Swapping residues in an antibody Fv against a DEK-C domain-containing protein

The target was a DEK-C domain-containing protein from Saprolegniaceae: MARKAEEKMPSEATESPKSSPSSEKAVPSSLSQDLQDRVKKIMDEGDIQKLTLKAVMETLTHDLEKDVSMHKRAIKEFISDNL

The starting Fv, numbered sequentially along each chain, was: VH: EVQLVQSGAEVKKPGASVKVSCKASGYTIEYKVMYWVRQAPGQGLEWIGEIYPHFRDTNFNEKFKSRATLTVDTSTSTAYLELSSLRSEDTAVYYCARIRPKDYWGQGTLVTVSS VL: DIQMTQSPSSLSASVGDRVTITCKASQNIYSYLAWFQQKPGKAPKGLIRSASSLLSGVPSRFSGSGSGTDFTLTISSLQPEDFATYYCQQSYGDSRTFGQGTKVEIK

The two are predicted to dock like this:
């Protein structure tokens, strides 16, 4: 039913931002890199104007075969950051 | 530059409602989360709720859920908090904030509820 | 409902001291923990997101650690501008709760 990638994804912390006191950068997402990539893919493949949070959560739950409800706010925030 | 400018201080009687405005400039209000926080005199911070205008979605502190309404008017770039059935313990400074992607806070609005 | 308990409620310290503030959640919140600073008469200011991610413009003497239920904010060498009240905040699921705050005062 669900199709998985052949290998494990890189860890969520592989690209941590290095901030300088003189540089202003966006607040980093609290989502793992894997979740960020998956949400971004859903956004890219879908119609952003009709995208619902319910649909995103259902897709993630299905694809990961686990409950992701604990990440709901972080997912909403990540989507909003990327609109 | 991003700015959040809130409406002025309010004095209310118990049982009344208050509507605090937060005018955003320097970005498109529809695409960013707006947070609402209050602080009673001499007390800590208390989250009221937040609005995701694009999703037409809100999250509330359960304490306020029955009395608070969050809205955004994109045509005036203004967010609103309305709190009804005011009590004396609602006396506080009310803040709007956009804490993503960068941290910006309004100046605060003092609401005083007294008989 | 997720309760956040900070320790200590207040502390006195000297410039140059290492300051440690703890925050305990009543349940697992993973790393959905932020730290804020507030000076008297001012709006709060974000310091750290995701337990350990320092926000832009925040001095490197600030650091955060922890996951699950136990979290720590550390100021490695306290500066005069760091005398303030510090709040942790959880953002797990649909809820968001501040701790009661920790006031850092001049000794």
């Amino acid at each position: 039913m669900a199709r998985k990638a052949e290998e494990k994804m890189p860890s969520e912390a592989t690209e941590s931002p290095k901030s300088s006191p003189s540089s202003e950068k966006a607040v980093p997402s609290s989502l793992s890199q894997d979740l960020q990539d998956r949400v971004k893919k859903i956004m890219d493949e879908g119609d952003i104007q009709k995208l619902t949070l319910k649909a995103v959560m259902e897709t993630l739950t299905h694809d990961l075969e686990k409950d992701v409800s604990m990440h709901k706010r972080a997912i909403k925030e990540f989507i909003s950051d990327n609109l | 530059e991003v700015q959040l400018v809130q409406s002025g201080a309010e004095v209310k009687k118990p049982g009344a409602s208050v509507k605090v405005s937060c005018k955003a400039s320097g970005y498109t209000i529809e695409y960013k989360v707006m947070y609402w926080v209050r602080q009673a005199p001499g007390q800590g911070l208390e989250w009221i709720g937040e609005i995701y205008p694009h999703f037409r979605d809100t999250n509330f502190n359960e304490k306020f859920k029955s009395r608070a309404t969050l809205t955004v008017d994109t045509s005036t770039s203004t967010a609103y908090l309305e709190l009804s059935s005011l009590r004396s313990e609602d006396t506080a400074v009310y803040y709007c904030a956009r804490i993503r992607p960068k941290d910006y806070w309004g100046q605060g609005t003092l609401v005083t509820v007294s008989s | 409902d997720i309760q956040m308990t900070q320790s200590p409620s207040s502390l006195s310290a000297s410039v140059g001291d290492r300051v440690t503030i703890t925050c305990k959640a009543s349940q697992n919140i993973y790393s959905y923990l932020a730290w804020f600073q507030q000076k008297p008469g001012k709006a709060p200011k974000g310091l750290i997101r995701s337990a350990s991610s320092l926000l832009s413009g925040v001095p490197s003497r600030f650091s955060g650690s922890g996951s699950g239920t136990d979290f720590t904010l550390t100021i490695s060498s306290l500066q005069p501008e760091d005398f303030a009240t510090y709040y942790c905040q959880q953002s797990y699921g649909d809820s968001r709760t501040f701790g009661q705050g920790t006031k850092v005062e001049i000794k």

Every structure and outcome below was computationally predicted, and none was measured.

Round 1 combined heavy His54Phe, heavy Arg56Glu and light Asp94Tyr. His54 lay against target Leu83, Arg56 had no lasting contact, and the backbone of Asp94 hydrogen-bonded to target Arg73. The variant was predicted to bind about as well as the starting design, which remained the baseline. Phe54 still met Leu83, Glu56 stayed free, and Tyr94 kept the backbone bond, which needs no particular side chain.

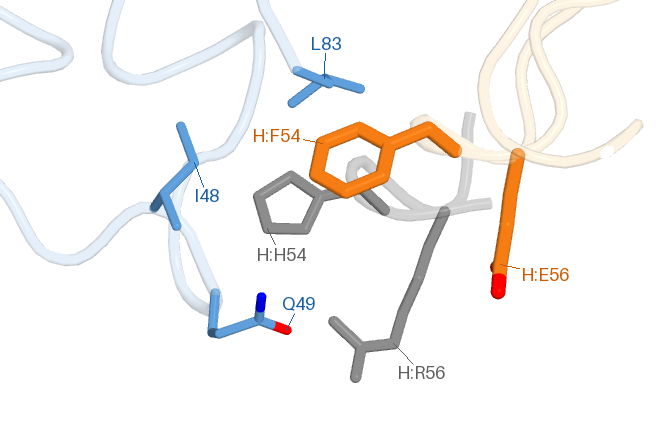
Heavy His54Phe and Arg56Glu near target Ile48, Gln49 and Leu83, with old side chains gray, new ones orange and target residues blue. Only one of the repeated predictions is pictured each time, with dashes for its possible hydrogen bonds; the text counts only contacts that most of the models share.

Round 2 paired heavy Pro101Asp with light Tyr32Arg. Pro101 touched target Ala26 and shared a backbone bond with Val27, while Tyr32 rested on target Ser30, His71 and Ala74 and hydrogen-bonded to His71. The model said the swaps weakened the interface. It could not place the variant reliably, but arginine may be a poor substitute for a flat ring so near target Arg73.

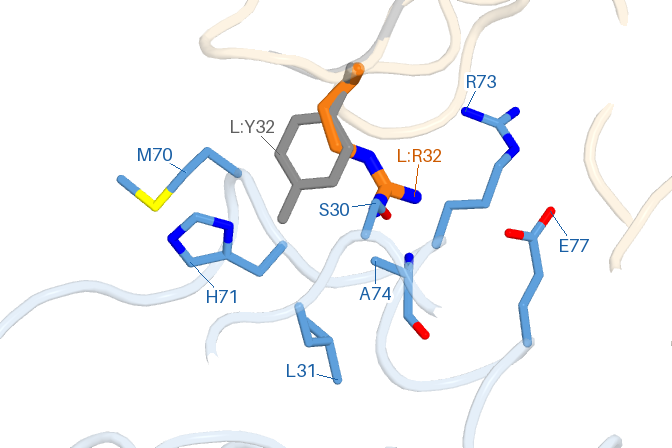
Light Tyr32Arg, overlaid on the baseline pose, near target Ser30, His71, Arg73 and Ala74.

Round 3 tried heavy Lys32Met and light Tyr32Leu. The lysine hydrogen-bonded to the backbone of target Ser80, and the tyrosine to target His71. Set against the baseline, predicted binding was inferior. No dependable pose emerged. Neither new side chain can donate a hydrogen bond, so either loss could have mattered.

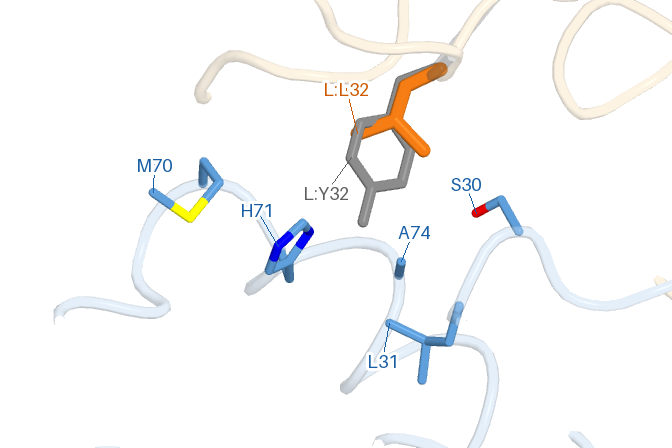
Light Tyr32Leu, overlaid on the baseline pose, near target Ser30, His71 and Ala74.

Round 4 made light Asp94Tyr and Arg96Phe. Asp94 held target Arg73 through its backbone, while Arg96 lay against that like-charged residue and formed a salt bridge with target Glu77. This variant matched the baseline in predicted binding and was not kept. In a shifted pose, Tyr94 retained the backbone bond and Phe96 lay on Arg73. Relief of charge repulsion may have offset the lost bridge.

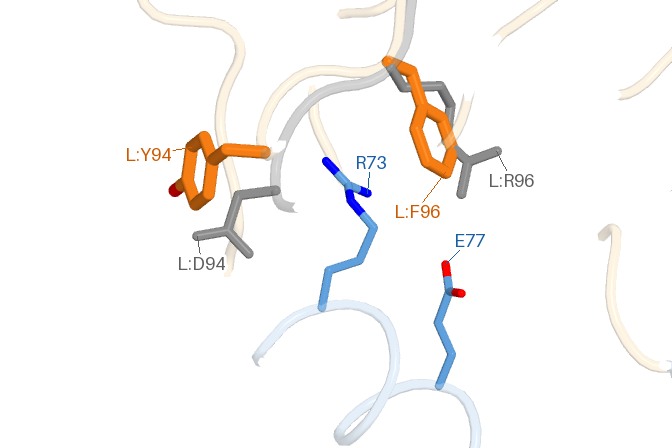
Light Arg96Phe and Asp94Tyr near target Arg73 and Glu77, with the baseline overlaid on the new pose.

Round 5 introduced light Tyr92Ser, Gly93Gln and Ser95Ala. Tyr92 leaned on target Met70, and the other two made backbone bonds to target Arg73. The model left the interface about as strong as before, and the baseline stood. Gln93 kept its bond, whereas Ser92 and Ala95 only grazed their partners, suggesting some tolerance in this part of CDR-L3.

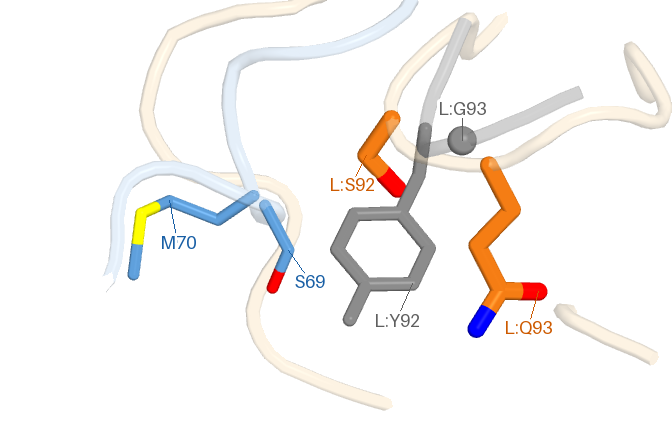
Light Gly93Gln and Tyr92Ser near target Ser69 and Met70.

Round 6 combined heavy Lys102Phe with light Leu55Ile and Ser91Thr. Lys102 touched target Glu24, Leu55 touched target Val27, and the Ser91 backbone bonded to target Arg73. Predicted binding fell below the baseline's. With no trustworthy pose, the loss could not be traced to any one swap.

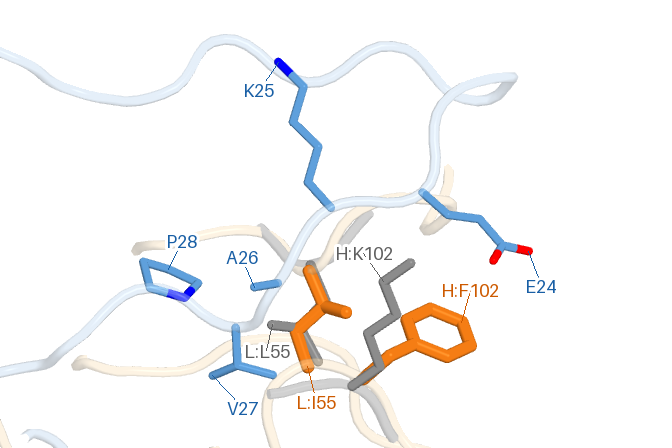
Heavy Lys102Phe and light Leu55Ile, overlaid on the baseline pose, along target Glu24 to Pro28.

Round 7 paired heavy Tyr31Lys and Pro101Ser. Tyr31 sat on target Leu83, and Pro101 held target Ala26 and Val27. The variant far outperformed the baseline in predicted binding and replaced it. The pose moved, Ser101 made no lasting contact, and light Arg49 and Leu55 released Val27. Lys31 kept Leu83, the backbones of heavy Lys31 and Val33 bonded to target Ser80, and heavy Lys32 bonded to the backbone of target Asp81. A closer fit to the target's C-terminal helix plausibly outweighed the lost contacts, though neither swap was tested alone.

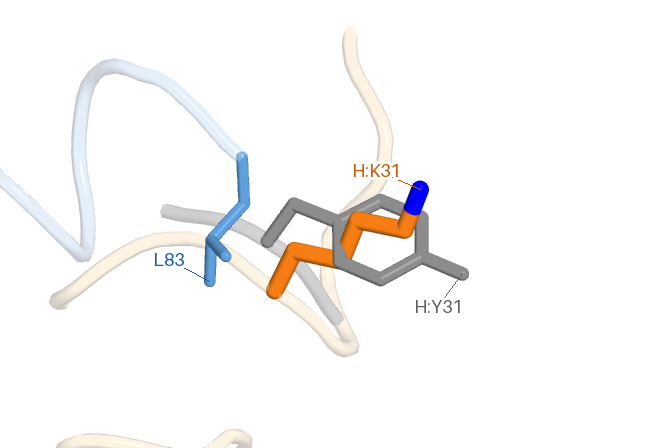
Heavy Tyr31Lys beside target Leu83, with the previous baseline overlaid on the new pose.

Round 8 tried heavy Glu50Asp and His54Met. Glu50 formed a salt bridge with target Arg73 while sitting near target Glu77, and His54 touched target Leu83. The model said the pair greatly weakened the interface. It found no reliable placement. Aspartate keeps the charge but has less reach, which might have strained the pairing with Arg73.

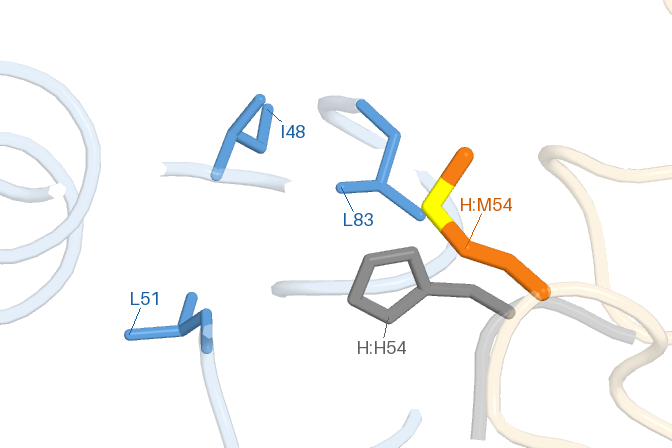
Heavy His54Met, overlaid on the baseline pose, near target Ile48, Leu51 and Leu83.

Round 9 again used heavy His54Met beside target Leu83, now with heavy Arg98Lys, whose arginine formed a salt bridge with target Asp81. Binding was computed to be inferior to the baseline's. Met54 spread across target Ile48, Ile79 and Leu83, but Lys98 lost hold of Asp81. The broken bridge may have cost more than the added nonpolar contact supplied.

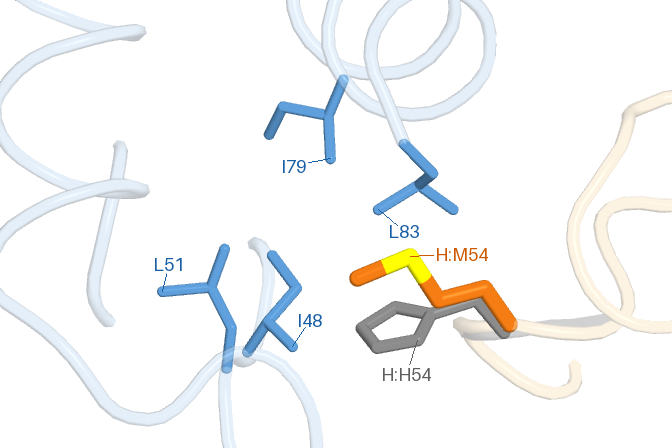
Heavy His54Met among target Ile48, Leu51, Ile79 and Leu83, with the baseline overlaid on the new pose.

Round 10 combined heavy Tyr35His, heavy Glu50Leu and light Tyr32Ala. Tyr35 hydrogen-bonded to target Glu77, Glu50 paired with target Arg73, and Tyr32 covered target Ser30, His71 and Ala74, bonding to His71 and the Leu31 backbone. The variant was predicted to bind far less well than the baseline. Its pose was unresolved, perhaps because several polar anchors changed at once.

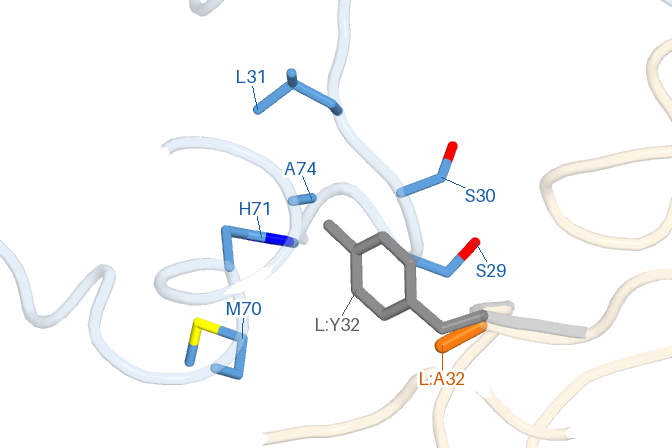
Light Tyr32Ala, overlaid on the baseline pose, near target Ser30, Leu31, His71 and Ala74.

Round 11 made heavy Thr28Ile and light Arg96Tyr. Thr28 had no regular partner, while Arg96 lay on target Arg73 and bridged to Glu77. The model indicated a much weaker interface. Ile28 stayed free, and Tyr96 lay on Arg73 and hydrogen-bonded to Glu77. Since Phe96 had been tolerated in round 4, albeit on another baseline, losing the charge did not readily explain so large a drop.

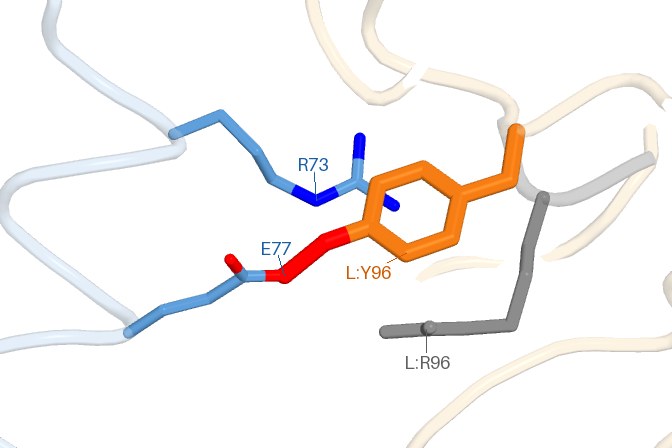
Light Arg96Tyr beside target Arg73 and Glu77.

Round 12 introduced heavy Val33Pro with light Tyr30Val and Asp94Glu. Val33 touched target Ser80 and bonded to it through its backbone, Tyr30 rested on target Ser29 and Met70, and Asp94 grazed target Arg73. Against the baseline, expected binding was poorer. The pose shifted and Glu94 gained a salt bridge with target Lys72, but Val30 lost its partners and Pro33, lacking a backbone NH, made no bond to Ser80. Those losses probably outweighed the gain.

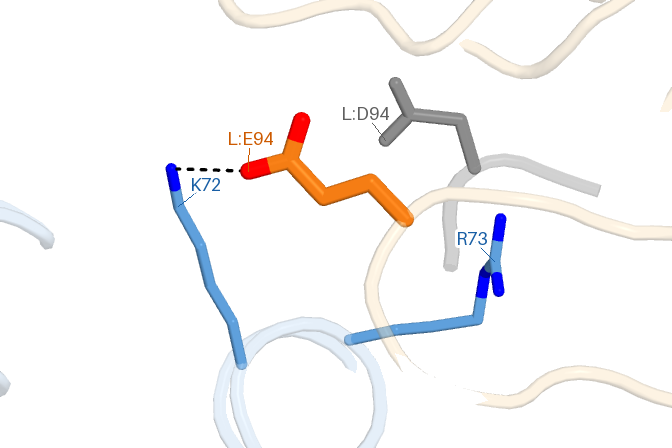
Light Asp94Glu beside target Lys72 and Arg73.

Round 13 paired heavy Lys32Val and Arg100Tyr. Lys32 bonded to the backbone of target Asp81, and Arg100 formed salt bridges with target Glu77 and Asp81. This variant underperformed the baseline in predicted binding. In an altered pose, Val32 hardly reached Asp81 and Tyr100 lay on target Val27. Neutral side chains seemed a poor match for the helix's acidic face.

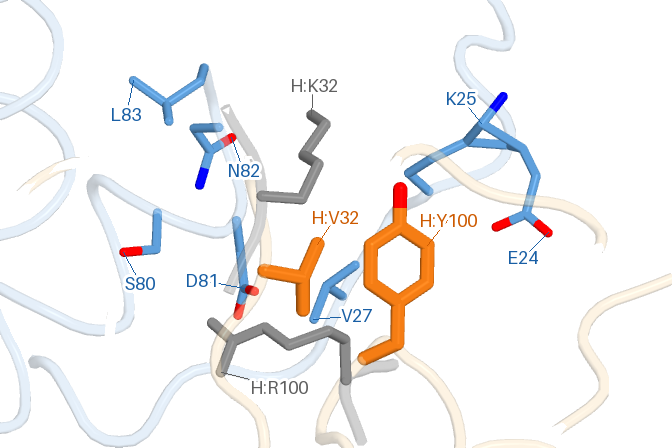
Heavy Arg100Tyr and Lys32Val near target Val27, Ser80 and Asp81.

Round 14 combined heavy Tyr52Arg with light Ser52Ala and Ser53Val. The tyrosine lay across target Lys76 and Glu77, while neither serine had a lasting contact. The model said the interface was greatly weakened. No credible pose resulted, but the likeliest cause was trading the ring for a positive charge near target Lys76 and Arg73.

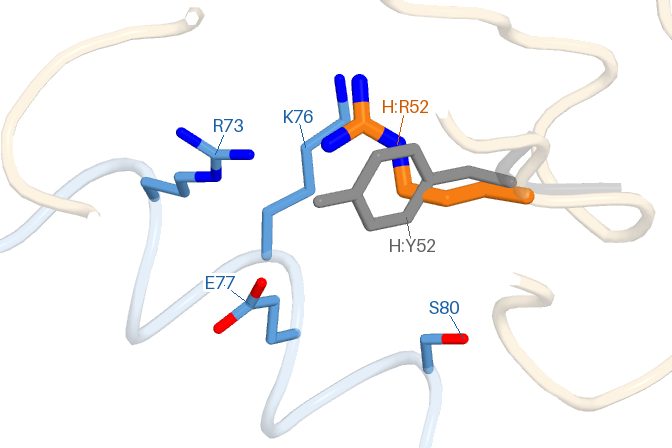
Heavy Tyr52Arg, overlaid on the baseline pose, near target Arg73, Lys76, Glu77 and Ser80.

Round 15 tried heavy Glu50Asp and light Arg96Lys, at residues that bridged to target Arg73 and Glu77 respectively. Predicted binding was inferior to the baseline's. Both bridges survived, but the pose moved and light Ser95 lost its backbone bond to Arg73. Side-chain length and shape apparently mattered even with charge conserved.

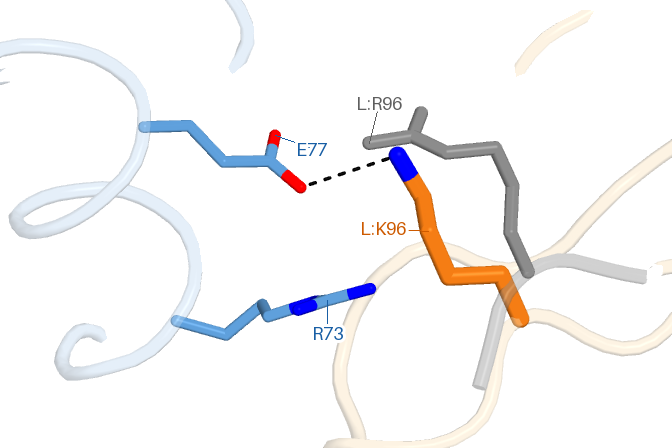
Light Arg96Lys beside target Arg73 and Glu77.

Round 16 made light Tyr32Ser and Arg96Phe. Tyr32 spanned target Ser30, Leu31, His71 and Ala74, and Arg96 engaged target Arg73 and Glu77. The variant was expected to bind less well than the baseline. In a shifted pose, Ser32 only brushed Ser30, Phe96 kept just Arg73, and light Tyr30 and Tyr92 left target Met70. Every variant lacking light Tyr32 had fared worse, suggesting that its ring helped seat the light chain.

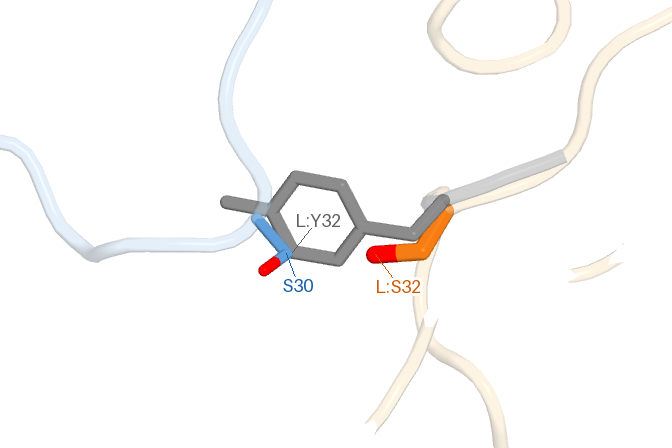
Light Tyr32Ser near target Ser30, with the baseline overlaid on the new pose.

Round 17 combined heavy Glu30Lys, His54Phe and Asp103Glu. Only His54 had a regular partner, target Leu83. The model said the swaps strengthened the interface, and all were carried into a new baseline. Lys30 and Glu103 stayed free as the pose shifted and heavy Lys31 and Val33 lost their bonds to target Ser80. Phe54 nestled among target Ile48, Leu51, Ile79 and Leu83. Filling this hydrophobic patch was the likely benefit, but it may have depended on context: in round 1, Phe54 had reached only Leu83 and that variant gained nothing.

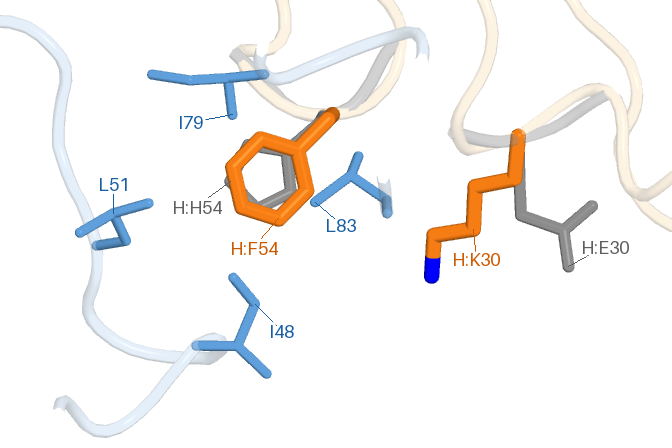
Heavy His54Phe and Glu30Lys near target Ile48, Leu51, Ile79 and Leu83, with the previous baseline overlaid on the new pose.

Round 18 paired heavy Lys31Ser and Thr58Ser. Lys31 lay on target Leu83, and Thr58 had no lasting contact. Predicted binding was superior, and the variant became the baseline. The pose adjusted, Ser58 stayed free, and Ser31 kept Leu83 while hydrogen-bonding to the backbone of target Ser80. A short hydroxyl side chain plausibly suited the end of the helix.

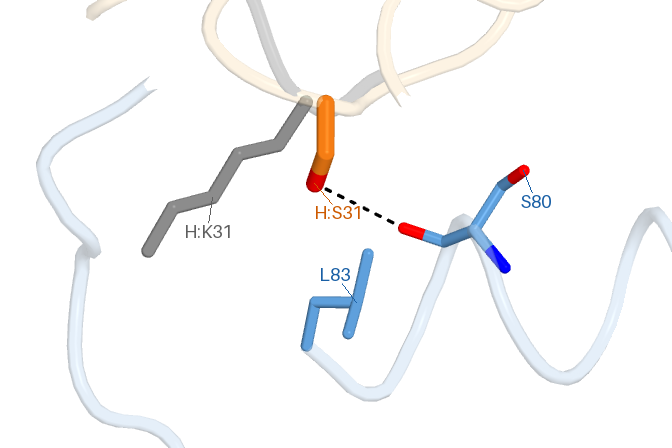
Heavy Lys31Ser beside target Ser80 and Leu83, with the previous baseline overlaid on the new pose.

That design was the best overall, with a confidently modelled interface and predicted binding far better than at the start. It carried heavy Glu30Lys, Tyr31Ser, His54Phe, Thr58Ser, Pro101Ser and Asp103Glu, with the light chain unchanged.

Its sequence was: VH: EVQLVQSGAEVKKPGASVKVSCKASGYTIKSKVMYWVRQAPGQGLEWIGEIYPFFRDSNFNEKFKSRATLTVDTSTSTAYLELSSLRSEDTAVYYCARIRSKEYWGQGTLVTVSS VL: DIQMTQSPSSLSASVGDRVTITCKASQNIYSYLAWFQQKPGKAPKGLIRSASSLLSGVPSRFSGSGSGTDFTLTISSLQPEDFATYYCQQSYGDSRTFGQGTKVEIK

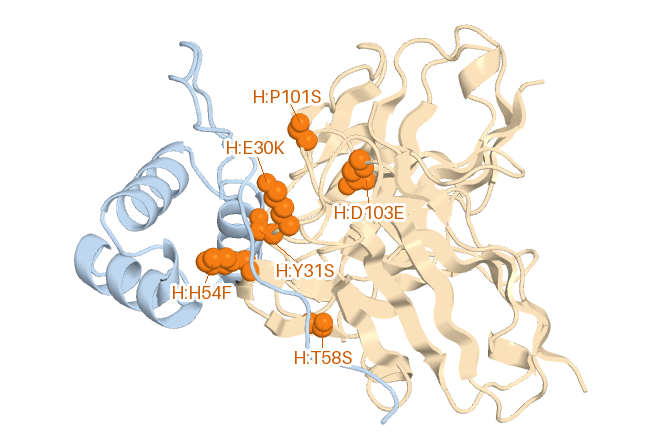
The final complex, with the target pale blue, the binder pale orange and side chains that differ from the start as orange spheres.

The predictions favored a binder centered on the target's C-terminal helix, although grouped swaps left individual contributions uncertain. The charged face suited heavy Glu50 opposite target Arg73, heavy Asp57 opposite target Lys76, and light Arg96 and heavy Tyr35 at target Glu77, with the heavy Tyr52 ring across Lys76 and Glu77. The helix end suited hydrogen-bond donors, heavy Ser31 and Lys32, at the backbone of target Ser80 and Asp81. The neighboring hydrophobic patch suited aromatic rings at heavy 54 and 55, while light Tyr32 covered target Ser30, His71 and Ala74.

The predictions argued against replacing light Tyr32, shortening or neutralizing heavy Glu50, putting arginine at heavy 52 or proline at heavy 33, and removing heavy Lys32. Variants lacking heavy Arg98 or Arg100 also fared worse, though neither residue was a steady contact in the final pose. Contacts with target Glu24 to Val27 appeared dispensable when the helix and its hydrophobic patch were well held.